# A nanobody interface on a putative bacterial tRNA methyltransferase

The target is a putative bacterial tRNA (cytidine(34)-2'-O)-methyltransferase, or possibly one domain of it.

Target sequence: MKAHIITSPTLHLVLDRPCIAGNIAAIVRLSVATQCAVHVCGPLIFDKADRTKWRAGLDYFFGARLHFHQSLERCLALLGQEPWLLEVGSERRPWDVSLVRSSVVVLGPETGSIKSNIIEHYRDRMISLPQIGPVRSLNLAQCAAIVSFEAIRQQLKNDA

The site comprises a β-strand and its neighbouring loops and helices. The binder, a nanobody of 126 residues, meets it mainly through its third complementarity-determining region, CDR3.

Starting binder sequence: QVQLQESGGGLVQAGGSLRLSCAASGNISRFKYIGWYRQAPGKERELVASIINRDSIEYADSVKGRFTISRDNAKNTVYLQMNSLKPEDTAVYYCAADRGIPGILITFDGGEAEYWGQGTQVTVSS

Numbering is sequential along each chain and follows no antibody scheme. All structures and outcomes described here are computed, and none rests on a binding measurement. Each design is made from, and compared with, the best design so far.

## CDR3 along the target strand

The first design makes the substitution Asp109Asn in CDR3. The aspartate forms backbone hydrogen bonds with the target's Phe68 and Gln70, lies against His69, Arg74 and Leu78, and makes a salt bridge with Arg74. Introduced into the binder, Asp109Asn leaves predicted affinity about the same and is not carried forward. Asparagine keeps the backbone bonds, touches target Met1 and His69, and hydrogen-bonds to the latter, while binder Leu105 and Thr107 settle against target Arg65 and His67. These gains may offset the lost salt bridge.

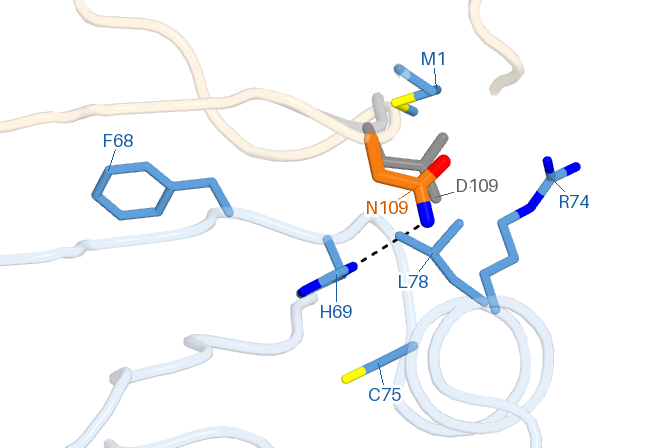
Asp109Asn, with the old side chain in gray, the new one in orange, and target residues including Phe68, His69 and Arg74 in blue. The close-ups each come from a single predicted structure, whose polar contacts are dashed; the text counts only contacts that most of the models share.

Thr107Ser removes a methyl group from a binder residue that pairs with the backbone of target Leu66 and Phe68 and hydrogen-bonds to His67. The computed verdict is much worse binding, and threonine stays. The variant cannot be placed reliably on the target. Since serine retains a hydroxyl, the loss probably reflects threonine's β-branched shape, which favors an extended strand.

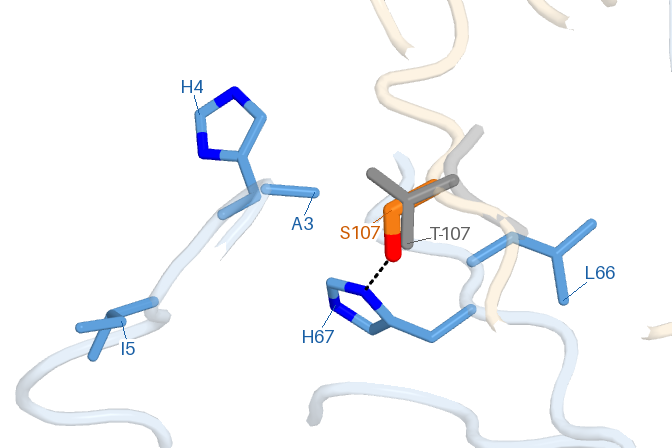
Thr107Ser beside target His4, Leu66 and His67.

## The flanks of the paired strand

Ile101Lys+Gly110Leu alters CDR3 on both sides of the paired segment. Ile101 rests on the target's helical Arg55 and Leu58, whereas Gly110 only grazes target Gln70. The complex is predicted to hold far less tightly than the best design so far, and both substitutions are dropped. No dependable binding geometry emerges. Lysine could be repelled by Arg55, or leucine could strain the loop, but the effects cannot be separated.

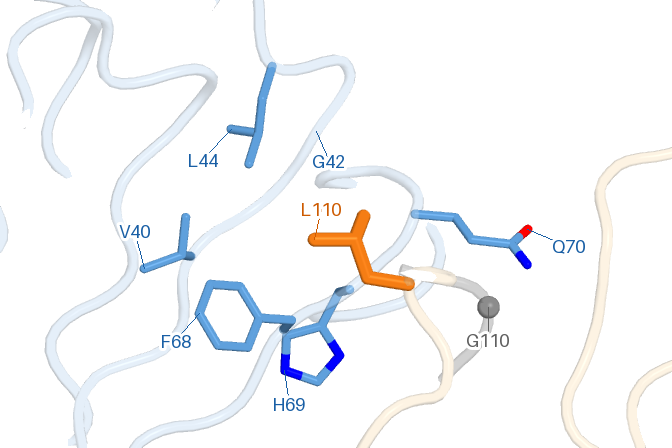
Gly110Leu near target Leu44, Phe68, His69 and Gln70.

Ile52Tyr+Asp98Tyr replaces a CDR2 isoleucine that has no persistent target contact and a CDR3 aspartate that forms a salt bridge with target Arg55. Predicted binding moves sharply downward, so the pair is discarded. The tyrosines' contacts are uncertain because the complex is poorly defined. Loss of the charge pair is a plausible cause, although either ring might also disturb the nanobody itself.

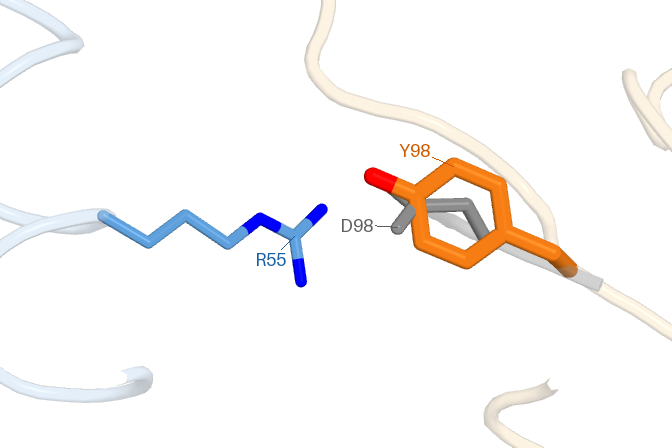
Asp98Tyr opposite target Arg55.

Asp98Ser changes only the binder's salt-bridging aspartate, offering target Arg55 a small, neutral side chain. It appears strongly detrimental to modelled binding, and aspartate is retained. Again there is no trustworthy placement. Serine adds no bulk, which suggests that the negative charge is what matters here.

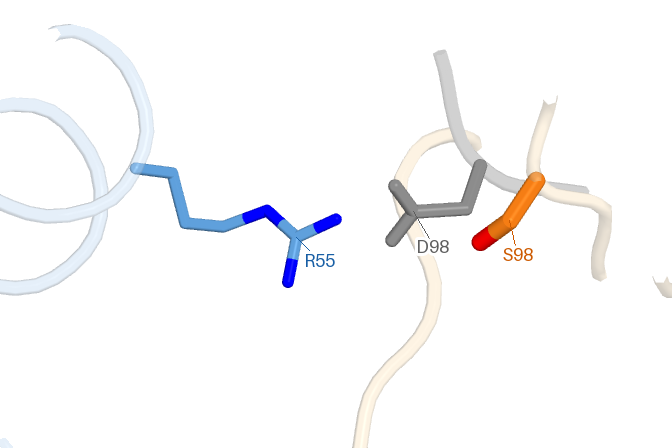
Asp98Ser opposite target Arg55.

Gly103Arg puts a long, charged side chain on a CDR3 residue whose backbone hydrogen-bonds to that of target Gly63. The substitution severely compromises predicted affinity and is set aside. Arginine's contacts cannot be assigned with confidence. Glycine may permit a backbone turn, or a close approach to the target loop, that arginine hinders.

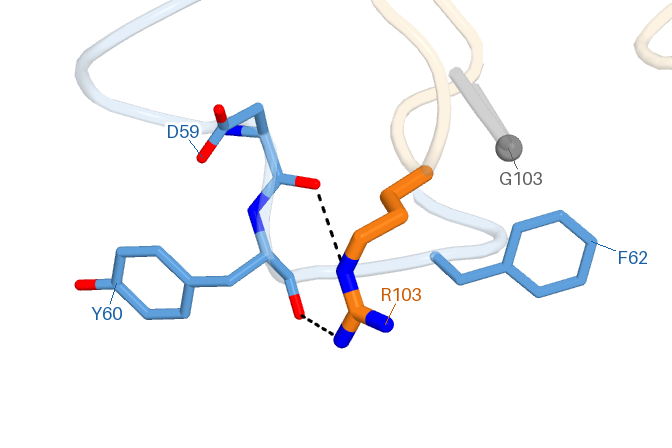
Gly103Arg beside target Asp59, Tyr60 and Phe62.

## The surface around target Leu66, Phe68 and His69

Ile104Thr+Phe108Leu changes two hydrophobic CDR3 residues. Ile104 nestles among target Leu58, Phe61 and Ala64, and Phe108 meets target Phe68. Binding is judged far worse in the prediction, and neither change is kept. The model settles on no clear arrangement. Threonine would bring a polar group into a nonpolar patch and leucine would remove an aromatic contact, so either could be responsible.

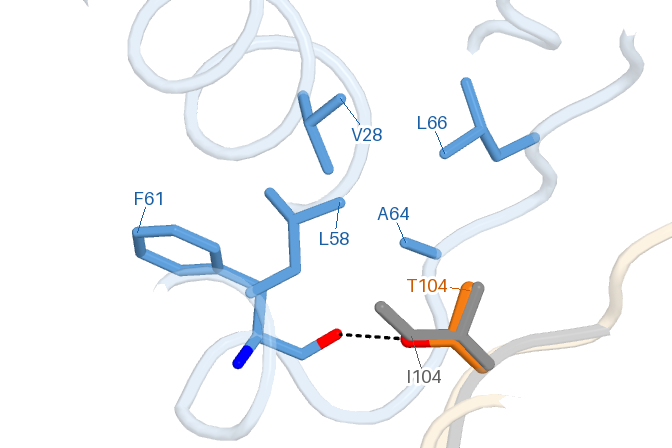
Ile104Thr among target Leu58, Phe61, Ala64 and Leu66.

Phe108Leu alone exchanges the binder's ring against target Phe68 for a branched aliphatic group. This variant is expected to bind far less tightly than the best design so far and is not adopted. Its position on the target is unresolved. Hydrophobicity alone seems insufficient here, perhaps because a flat ring fits Phe68 better. As this substitution is damaging by itself, the effect of Ile104Thr remains unknown.

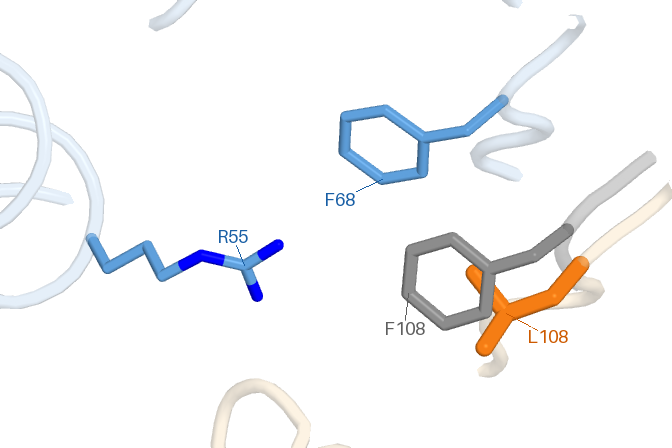
Phe108Leu with target Arg55 and Phe68.

Leu105Gly removes the side chain of a binder residue that makes backbone hydrogen bonds with target Ala64 and Leu66. The direction of computed binding is steeply downward, leaving the starting design in place. No credible complex is obtained. Glycine can form the same bonds in principle, so its flexibility may be destabilizing the strand that presents them.

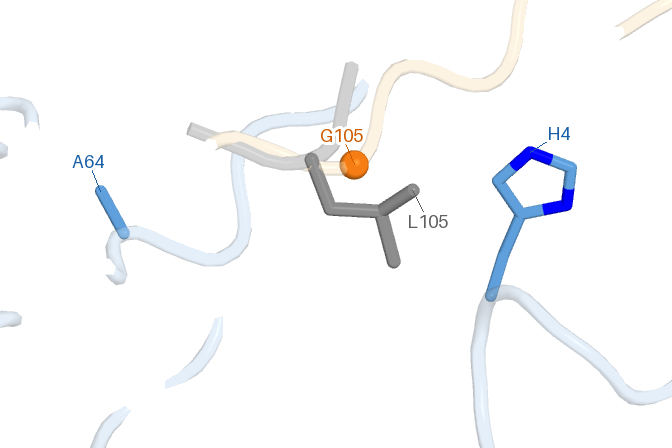
Leu105Gly near target His4 and Ala64.

Phe108Tyr adds a hydroxyl to the binder ring that touches target Phe68. It appears beneficial to predicted binding, and the variant becomes the best design so far. Tyrosine preserves the Phe68 contact. Elsewhere, binder Glu44 and Glu112 gain packing against target Pro43 and Arg51 respectively, a backbone hydrogen bond to target Gln70 passes from framework Arg45 to Leu47, and binder Asp109 leaves target Leu78. The hydroxyl has no evident partner, so the benefit may come from this resettling around a conserved aromatic contact.

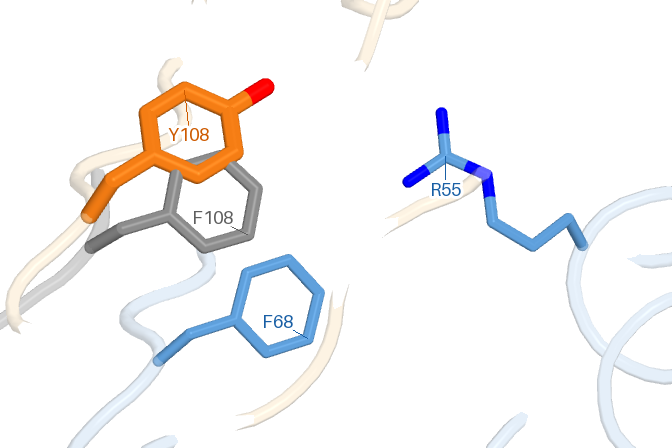
Phe108Tyr with target Arg55 and Phe68.

Asp109Asn is now made alongside Tyr108. Here the aspartate pairs with the backbone of target Phe68 and Gln70 and lies against Arg74 in a salt bridge. In this binder the substitution improves predicted affinity and is carried forward. Asparagine maintains the backbone bonds and trades Arg74 for packing and a hydrogen bond with target His69. The same substitution is neutral in the starting design; it may pay here because the aspartate has already lost its contact with Leu78 and has less to give up.

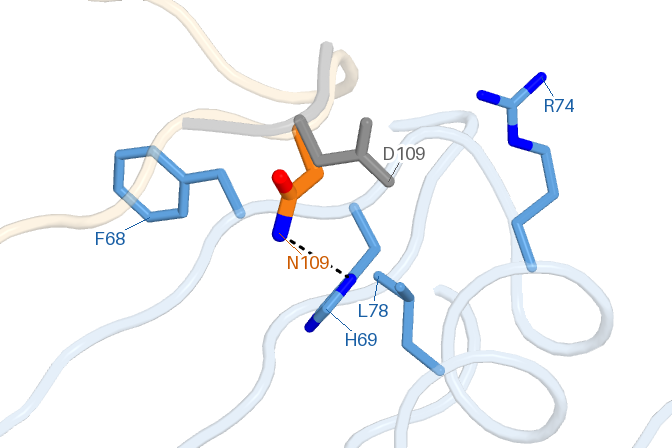
Asp109Asn among target Phe68, His69, Arg74 and Leu78.

Ile106Val shortens a binder side chain that spans target Leu66 and Phe68. The modelled verdict is worse binding, so isoleucine remains. Valine still touches Phe68 but no longer reaches Leu66. Both residues are β-branched, which points to lost hydrophobic packing as the likely cost.

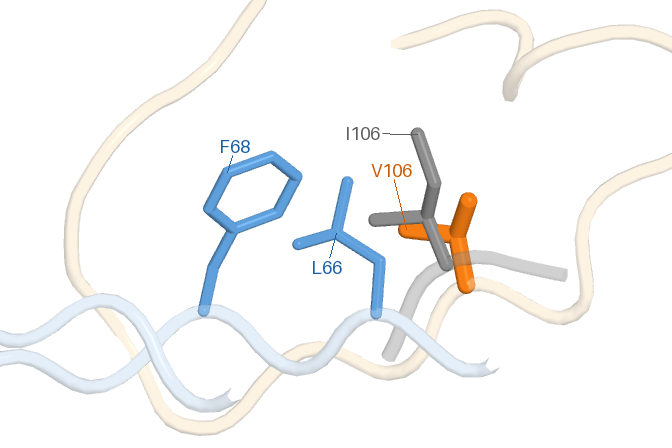
Ile106Val against target Leu66 and Phe68.

Ser29Glu+Leu105Ser combines a change in CDR1, where Ser29 has no lasting target contact, with one at Leu105, whose backbone now pairs with target Leu66. The complex is predicted to bind more tightly than the best design so far, and both substitutions are kept. Glu29 likewise makes no regular contact, Ser105 preserves the backbone pairing, and binder Asn109 loses its hydrogen bond to target His69. These contacts do not explain the gain, and neither substitution can be credited alone. Position 105 evidently does not require leucine in this setting.

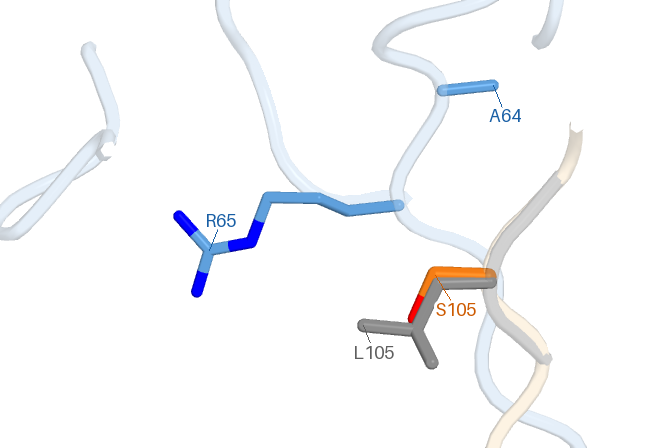
Leu105Ser beside target Ala64 and Arg65.

## The C-terminal side of CDR3

Asn109Ile+Ala113Glu alters the binder asparagine that pairs with target Phe68 and Gln70 and leans on His69, together with an alanine that only brushes target Arg51 and Arg55. Predicted binding falls a long way, and the design is not retained. Its binding mode is too uncertain to give contacts. Isoleucine may suit the polar surroundings poorly, or glutamate may be unfavorable between the binder's Glu112 and Glu114 despite the nearby arginines.

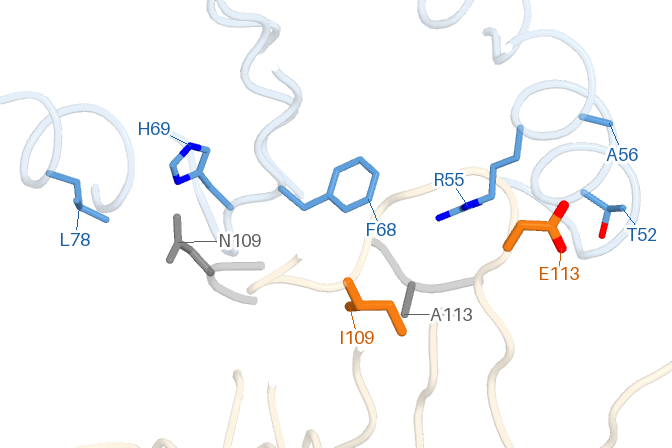
Asn109Ile+Ala113Glu laid onto the earlier design's pose, with target Thr52, Arg55, Phe68 and His69.

Gly111Ser+Ala113Trp enlarges two small binder residues with only glancing contacts, Gly111 to target His69 and Gln70, and Ala113 to target Arg51 and Arg55. The pair appears highly detrimental to computed binding and is dropped. The nanobody shifts, bringing Ser111 against target Phe68 and His69, while Trp113 finds no stable partner. Binder Gly103 gains a backbone bond with target Gly63, and Asn109 hydrogen-bonds to target His69 and the Arg74 backbone. However, binder Leu47 loses its bond to target Gln70, and binder Pro102 loses its packing against Asp59 and backbone bond with Tyr60. The added bulk may displace the loop at a cost the new bonds cannot repay.

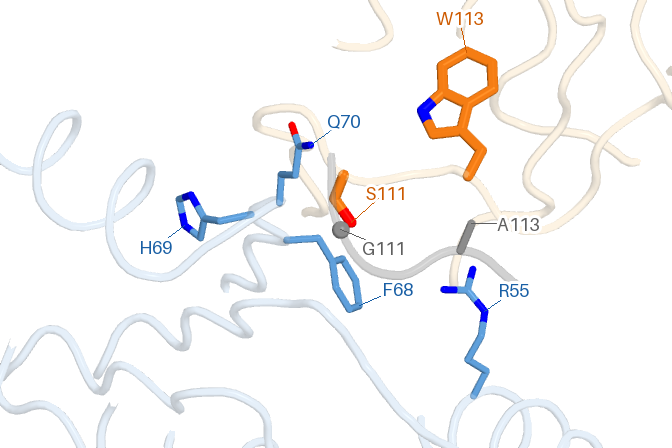
Gly111Ser+Ala113Trp with target Arg55, Phe68, His69 and Gln70.

## The interface as a whole

The best design overall carries Ser29Glu+Leu105Ser+Phe108Tyr+Asp109Asn. It is predicted to bind far better than the starting design, and its interface is modelled with confidence.

Final binder sequence: QVQLQESGGGLVQAGGSLRLSCAASGNIERFKYIGWYRQAPGKERELVASIINRDSIEYADSVKGRFTISRDNAKNTVYLQMNSLKPEDTAVYYCAADRGIPGISITYNGGEAEYWGQGTQVTVSS

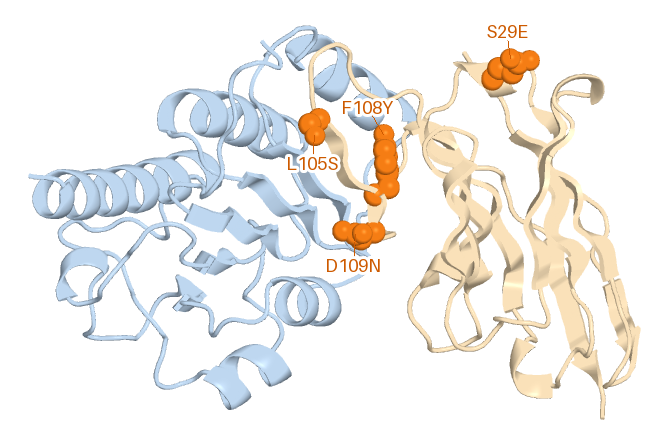
The final complex, with the target in pale blue, the binder in pale orange, and side chains that differ from the start as orange spheres.

The predictions favor a CDR3 that pairs with the target strand through the backbones of positions 105, 107 and 109. Threonine is preferred to serine at 107, position 105 accepts leucine or, alongside Glu29, serine, and asparagine is favored at 109 once Tyr108 is present. The intervening side chains cover the target's hydrophobic surface: Ile104 meets Leu58, Phe61 and Ala64, isoleucine at 106 reaches both Leu66 and Phe68, and an aromatic ring at 108, preferably tyrosine, rests against Phe68.

Around this core, the models favor an acidic residue at 98 facing target Arg55, which binder Ile101, Glu112 and Glu114 also contact. Binder Pro102 holds the target loop at Asp59 and Tyr60, and framework Glu44, Leu47 and Trp116 add peripheral contacts whose importance is untested. The predictions argue against neutralizing Asp98, placing arginine at 103 or glycine at 105, trimming 106 or 107, and removing the ring at 108. They also suggest caution with lysine at 101, isoleucine at 109 and larger residues at 110, 111 and 113, although that evidence comes only from paired substitutions.